Engineer: The target is the XisI protein from Phaeodactylibacter, possibly a single domain of it, and the binder is a 69-residue minibinder.

Target sequence: MDKIARYSHYITTLLNRYAQEPVANQEGVGYQVVYDLKSHHYLLLRLGWTEDAYIHYCTIHLDIIDEKIWLQQNNSDLLIADELVGMGVDRNDIIMGTDPAYIRNPSDFAAA

Starting binder: SPDDRFAVAAAYDVVEEERGKGAGKADVLDAVIVTFKNSDDPILRNLTFDETVGHFQQAVALYERDLAQ

Structure prediction before any mutation:
């Protein structure tokens, strides 16, 4: 399995697993995964009706761009970069897309 | 803008309360969205989901900095 196919497999495994977690006290709110396997966009959406309001937002958004995984959005407490490294992703292939370029080179993650 | 600062401050209050109870980040964002959509203030009530998420992210960043100090 080539590198991009391995990374795609790790990402979908992670997001499918997270999508199965219950949303406590919010029966009308749930998760949906949306994958573009051709262009390598991977989204976990959270949506539905609470008692008083409609919820719709992207909880996690990952892309594969130039053989690197971009963390474009993370509105959860999941340590996505650590999870991916634990699955076999090279630490230098993970980009913190939510940081501006002048900040992205801290510590254990590649700068873009 | 003054409206952006107001929205971030309103989100911060929700973040502080819900994180203080141990709520997960996604559950806190749900609470911010519900609070804004039900607000008497049209500045908050009329925000899109994307705008609300943006203000939430700034509020969380400020809250985490305050905790580190």
């Amino acid at each position: 399995m080539d590198k991009i196919a391995r990374y795609s497999h790790y990402i979908t495994t992670l997001l499918n697993r997270y999508a199965q977690e219950p949303v406590a006290n919010q029966e009308g709110v749930g998760y949906q995964v949306v994958y573009d396997l051709k262009s390598h966009h991977y989204l976990l959406l959270r949506l539905g009706w609470t008692e008083d309001a409609y919820i719709h937002y992207c909880t996690i958004h990952l892309d594969i761009i130039d053989e690197k995984i971009w963390l474009q959005q993370n509105n959860s407490d999941l340590l996505i970069a650590d999870e991916l490294v634990g699955m076999g992703v090279d630490r230098n292939d993970i980009i913190m897309g939510t940081d501006p370029a002048y900040i992205r080179n801290p510590s254990d993650f590649a700068a873009a | 803008s003054p409206d952006d600062r107001f929205a971030v401050a309103a989100a911060y209050d929700v973040v502080e309360e819900e994180r203080g109870k141990g709520a997960g980040k996604a559950d806190v964002l749900d609470a911010v969205i519900v609070t804004f959509k039900n607000s008497d203030d049209p500045i908050l009530r009329n925000l899109t989901f994307d705008e609300t998420v943006g203000h939430f992210q700034q509020a969380v960043a400020l809250y985490e900095r305050d905790l580190a100090q």

Where do they meet?

Analyst: The site includes the target's strand residues Arg46, Tyr54, Ile55, His56 and Tyr57, and loop residues such as Asn75, Ser76 and Asp77. The binder mainly uses helices 2 and 4. All structures and binding outcomes here are computational estimates, and none has been measured.

Engineer: What do R19N and F49Y do to the starting binder?

Analyst: That mutant is predicted to bind much more weakly. Originally, Arg19 in helix 1 forms a salt bridge with the target's Asp77, and Phe49 in helix 4 rests against its Tyr54, Ile55 and His56. Neutral asparagine cannot keep that bridge, but the mutant has no reliable docking arrangement, so the cause is uncertain.

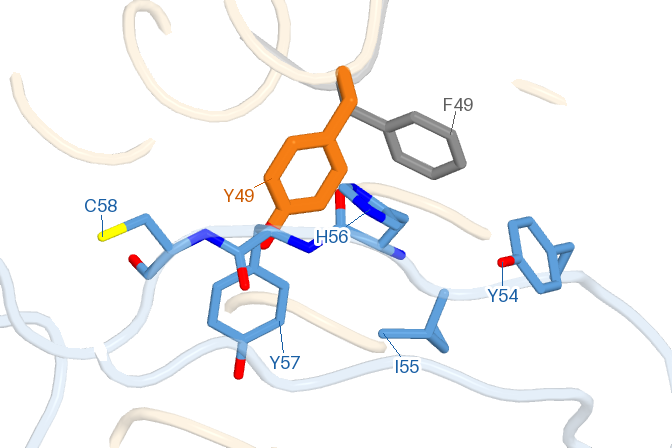
F49Y overlaid on the earlier pose near target Tyr54, Ile55 and His56, with the old side chain gray, the new one orange and target residues blue. Throughout, dashed lines are the polar contacts of just the one model drawn; only those that persist from model to model count as bonds in the text.

Engineer: What about G24Q with D30E?

Analyst: Predicted binding is far weaker, and the binder's placement is uncertain. Gly24, in a loop, only grazes the target's Asp77. Asp30 in helix 2 forms a salt bridge with target Arg46, hydrogen-bonds to Tyr57 and touches Ile55. Glutamate's extra length may upset that geometry, or the loop may need glycine's flexibility.

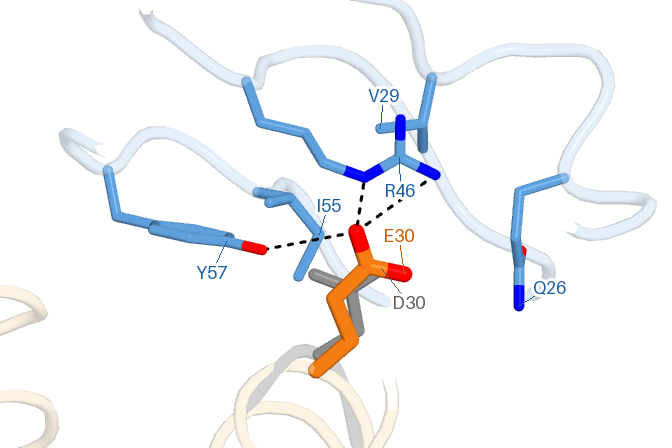
D30E beside target Arg46, Ile55 and Tyr57.

Engineer: And T48S with F49Y?

Analyst: This pair is predicted to bind more tightly and becomes the running best. Loop position 48 has no lasting target contact either way. Tyr49 keeps the ring contacts with target Tyr54, Ile55 and His56 and adds a hydrogen bond to Tyr54's backbone. That bond is a plausible source of the gain, though T48S could contribute. It also makes R19N the likelier problem in the first mutant.

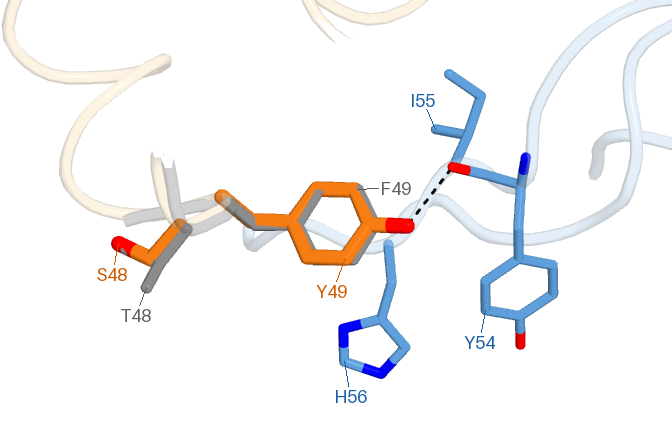
F49Y and T48S with target Tyr54, Ile55 and His56.

Engineer: On that running best, how do L29V and V34A fare?

Analyst: They are predicted to make it bind more weakly. Both shrink helix 2 side chains. Leu29 reaches the target's Tyr57 and Asn75, whereas valine reaches only Tyr57. Val34 sits against target Thr50, while alanine merely brushes Asp52 and Ala53. The binder also loses Asp30's hydrogen bond to Tyr57 and Lys37's contact with Ala53, suggesting a looser fit.

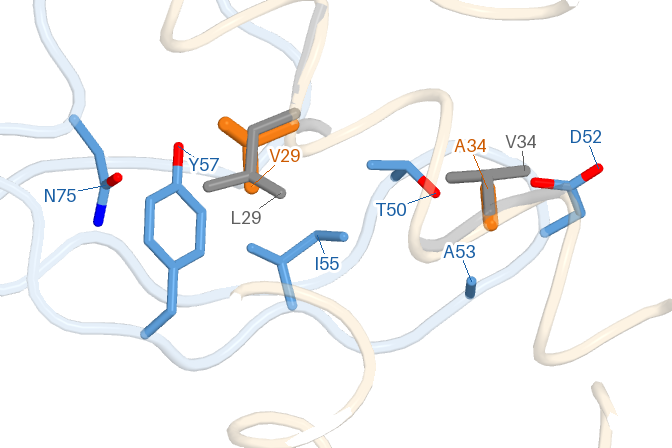
V34A and L29V near target Thr50, Ala53, Tyr57 and Asn75.

Engineer: What happens with V34I and Y49K?

Analyst: The mutant is expected to bind much more weakly. Ile34 touches the target's Thr50 just as valine does. Lys49 keeps the hydrogen bond to target Tyr54's backbone but gives up the ring's packing against Tyr54, Ile55 and His56, which may be the main cost. A hydrogen bond that the running best makes from its Asn38 to the target's Asp52 backbone also disappears.

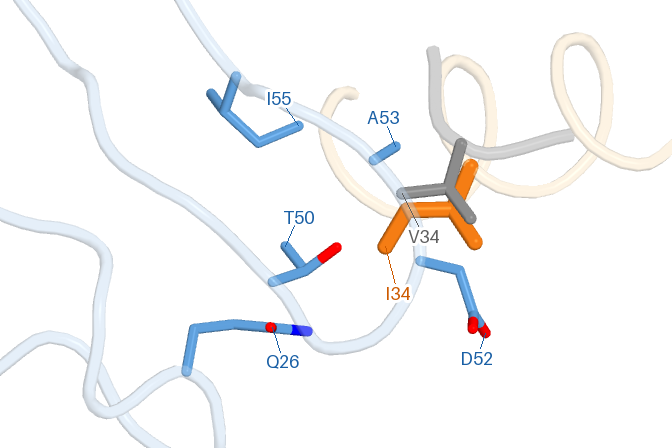
V34I near target Thr50, Ala53 and Ile55.

Engineer: How about L29E and I33M?

Analyst: Much weaker binding is predicted, with no dependable pose. The binder's Leu29 and Ile33 both lie against the target's Tyr57, and Ile33 also meets Ile55. Burying glutamate's charge beside that ring could be costly, and flexible methionine may fit less snugly. Their effects cannot be separated.

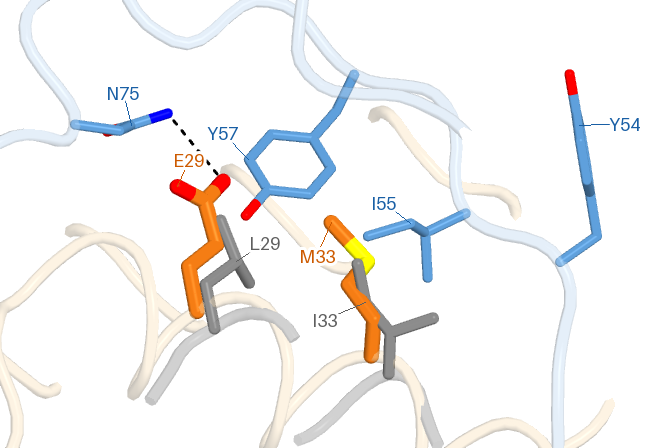
L29E and I33M beside target Ile55, Tyr57 and Asn75.

Engineer: What do A26V and D41N give?

Analyst: A mutant predicted to bind more tightly, so both changes join the running best. In helix 2, Val26 keeps alanine's contact with target Arg46 and its backbone hydrogen bond to Tyr57, and also reaches Ser76. Filling that space may outweigh losing the salt bridge from the binder's Asp27 to Arg46 and the contact from its Asp30 to Ile55. Loop position 41 makes no steady contact, though removing its charge could matter.

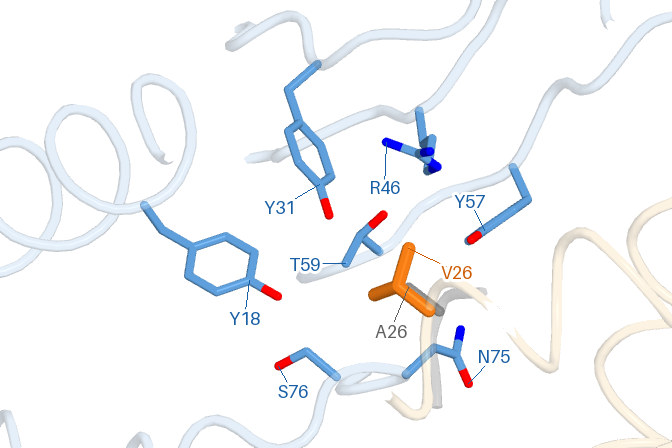
A26V among target Arg46, Tyr57, Asn75 and Ser76.

Engineer: Suppose the binder takes K25H and I33K.

Analyst: Then it is predicted to bind far more weakly, and its position becomes unclear. Lys25 in helix 2 normally lies along the target's Asn75 and Ser76, with a backbone hydrogen bond to Asp77. Histidine may follow that loop poorly, while Lys33 would bring charge to the largely nonpolar patch at target Ile55 and Tyr57.

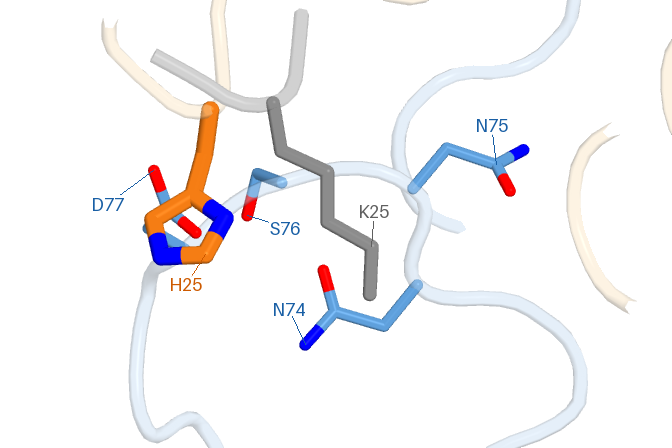
K25H overlaid on the earlier pose beside target Asn75, Ser76 and Asp77.

Engineer: And V26P with K37M?

Analyst: That mutant is also predicted to bind much more weakly, without a trustworthy pose. Proline has no backbone NH and could disturb helix 2 where Val26 meets the target's Arg46, Tyr57 and Ser76. K37M removes a charge from a residue that touches target Ala53. Either could contribute.

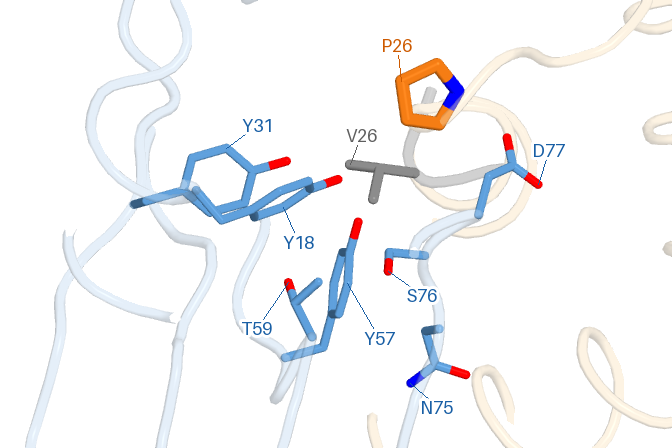
V26P overlaid on the earlier pose near target Tyr57, Asn75 and Ser76.

Engineer: What comes of K37D and F56Q?

Analyst: Predicted binding weakens sharply, and no clear arrangement emerges. The binder's Lys37 contacts target Ala53, so an aspartate there might be repelled by neighboring Asp52. Phe56 in helix 4 scarcely reaches the target's Asn75 but could support the binder's own fold. Those light contacts alone don't explain the drop.

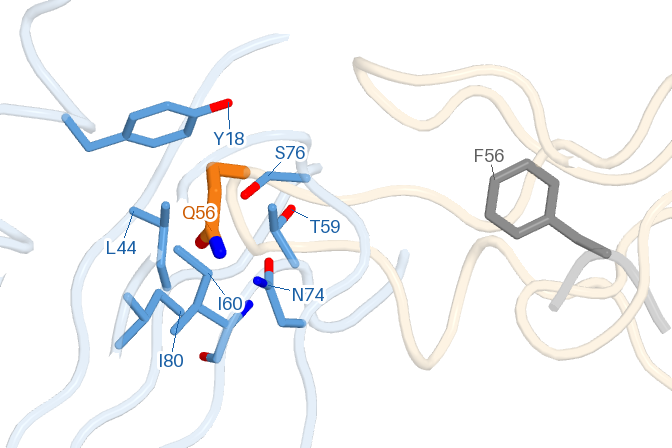
F56Q overlaid on the earlier pose, with target Thr59, Asn74 and Ser76.

Engineer: How does Y49Q with H55F compare?

Analyst: It is predicted to bind about as tightly as the running best, which stays in place. Gln49 hydrogen-bonds to the backbones of target Tyr54 and His56 but packs only against Ile55. The extra bond may offset the missing ring and the lost link from the binder's Asn38 to Asp52. Position 55 in the binder's helix 4 has no regular target contact either way.

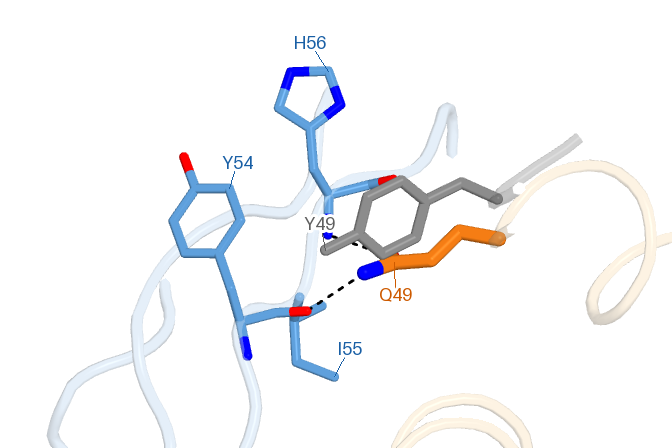
Y49Q beside target Tyr54, Ile55 and His56.

Engineer: What about L29F and Y49R?

Analyst: The prediction is that they bind much more weakly. Phe29 retains leucine's contacts with target Tyr57 and Asn75. Arg49, like lysine, keeps the bond to Tyr54's backbone without the ring's packing, suggesting that this bond alone is insufficient. The binder also loses its Asn38 bond to Asp52 and its Val53 contact with Tyr57.

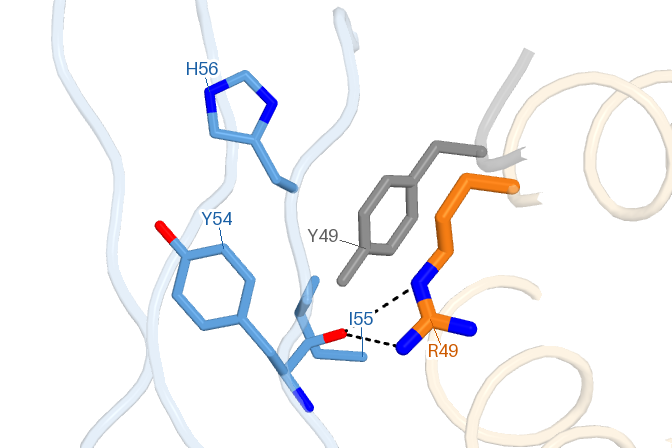
Y49R beside target Tyr54, Ile55 and His56.

Engineer: And R19M with L29M?

Analyst: These are predicted to bind more weakly. Met19 loses the salt bridge to the target's Asp77 and finds no steady replacement. Met29 holds target Tyr57 but not Asn75, and the binder's Lys25 trades packing against Asn75 for Asp77. The hold on that loop appears poorer, though neither change is isolated.

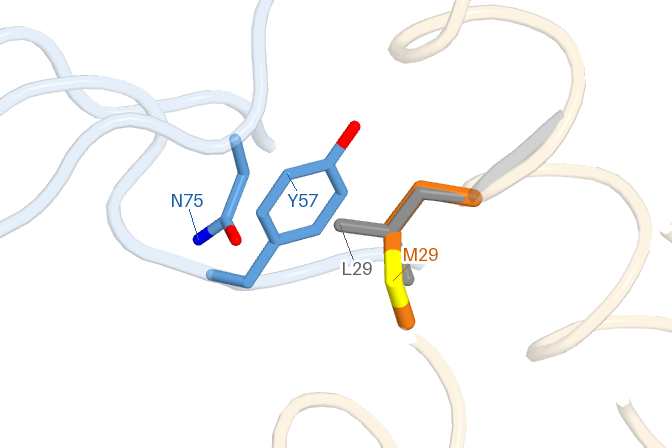
L29M near target Tyr57 and Asn75.

Engineer: What is the effect of Y49F and V53T?

Analyst: The mutant is predicted to bind far more weakly, in a shifted pose. Phe49 lacks the hydroxyl for bonding to the target's Tyr54 backbone and moves onto Tyr57. Val53 in helix 4 normally covers that ring, but the more polar threonine only skims Asn75. The binder's Lys25 loses its hold on Asn75, Ser76 and Asp77. New contacts, from its Asp27 to Arg46 and its Phe56 to Asn75 and Ser76, apparently don't compensate.

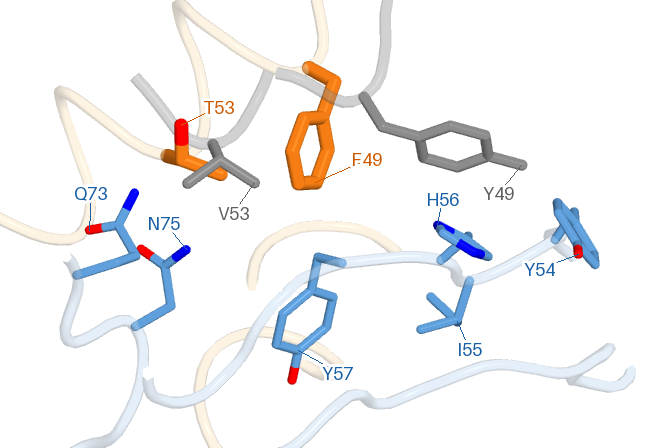
Y49F and V53T with target Tyr54, Tyr57 and Asn75.

Engineer: What if V26P is paired with Y49Q?

Analyst: It is expected to bind much more weakly, and the contacts hardly explain why. Pro26 keeps valine's contacts, Gln49 bonds to the target's Tyr54 and His56 backbones, and the binder regains its Asp27 bridge to Arg46 and Asp30 contact with Ile55, while losing its Asn38 bond. Since Y49Q is tolerated alongside H55F and both proline mutants fare badly, proline is the likelier cause.

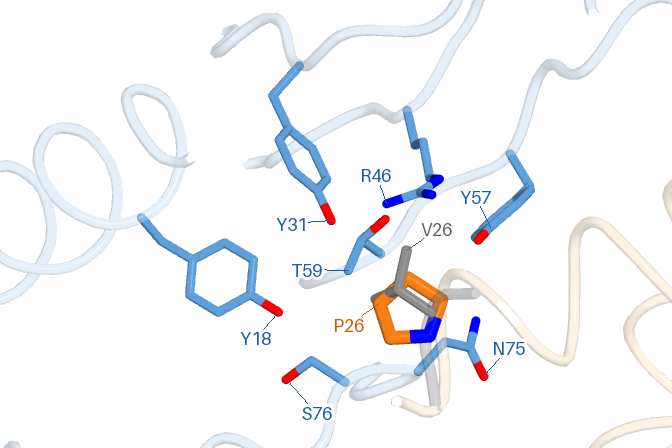
V26P among target Arg46, Tyr57 and Ser76.

Engineer: How do L29Y and N38G turn out?

Analyst: Far weaker binding is predicted, with no convincing placement. Tyrosine may be too bulky for Leu29's space against target Tyr57 and Asn75. Glycine removes the Asn38 side chain, which in the running best likely supplies the bond to the target's Asp52 backbone, and it could also loosen helix 2.

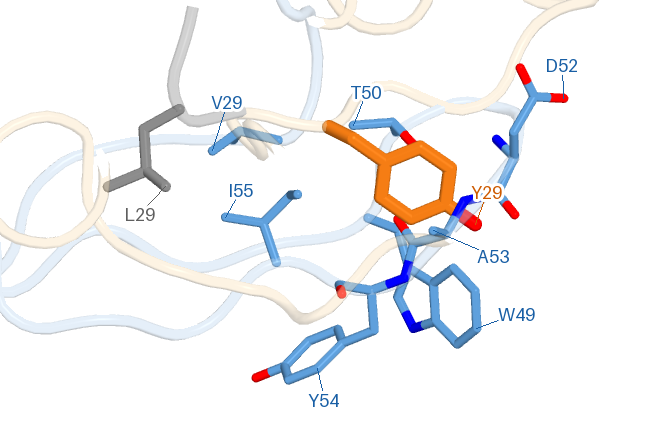
L29Y overlaid on the earlier pose, with target Ala53, Tyr54 and Ile55.

Engineer: And I33V with N38M?

Analyst: This mutant is predicted to bind more tightly and becomes the running best. The smaller Val33 still meets target Ile55 and Tyr57, while Met38 lies against Asp52 instead of hydrogen-bonding to it. The binder's Asp30 and Val34 both gain contact with Ile55, though its Lys37 leaves Ala53. Helix 2 may settle closer to the strand, but neither change can take the credit alone.

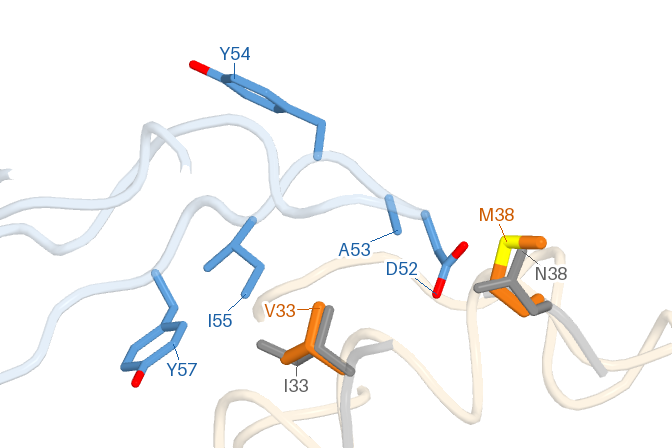
I33V and N38M near target Asp52, Ile55 and Tyr57.

Engineer: Which design is best overall?

Analyst: That one, carrying A26V, I33V, N38M, D41N, T48S and F49Y. It has a confidently modelled interface and is predicted to bind much more tightly than the start.

Final binder: SPDDRFAVAAAYDVVEEERGKGAGKVDVLDAVVVTFKMSDNPILRNLSYDETVGHFQQAVALYERDLAQ

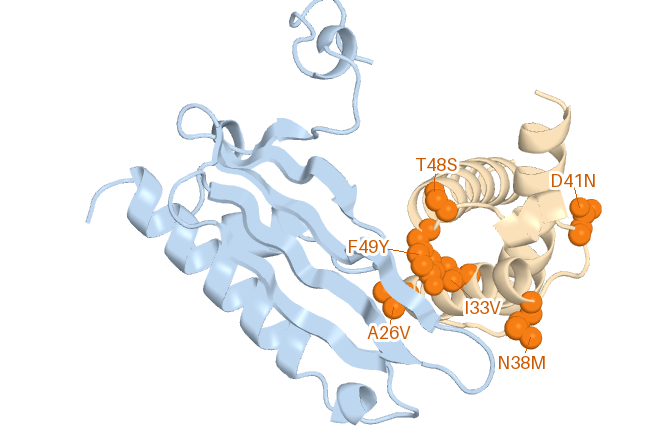
The whole final complex, with the target pale blue, the binder pale orange and the side chains that differ from the start as orange spheres.

Engineer: So what does this target want from a binder?

Analyst: The predictions favor a compact nonpolar face over the target's Ile55 and Tyr57, built from the binder's Leu29, Val33, Val34 and Val53, with Val26 reaching Arg46 and Ser76 and Met38 against Asp52. Binder position 49 appears to need both packing and hydrogen bonding to the target's backbone. Tyrosine supplies both, and glutamine may substitute.

They also favor keeping the binder's polar anchors: Arg19 with Asp77, Lys25 along the Asn75 loop, Asp30 with Arg46 and Tyr57, and Gln57 with Asn75. They argue against proline at binder position 26, charge at 29 or 33, lysine or arginine at 49, and replacing Arg19 or Leu29. Because the changes come in pairs, each of these preferences remains an inference.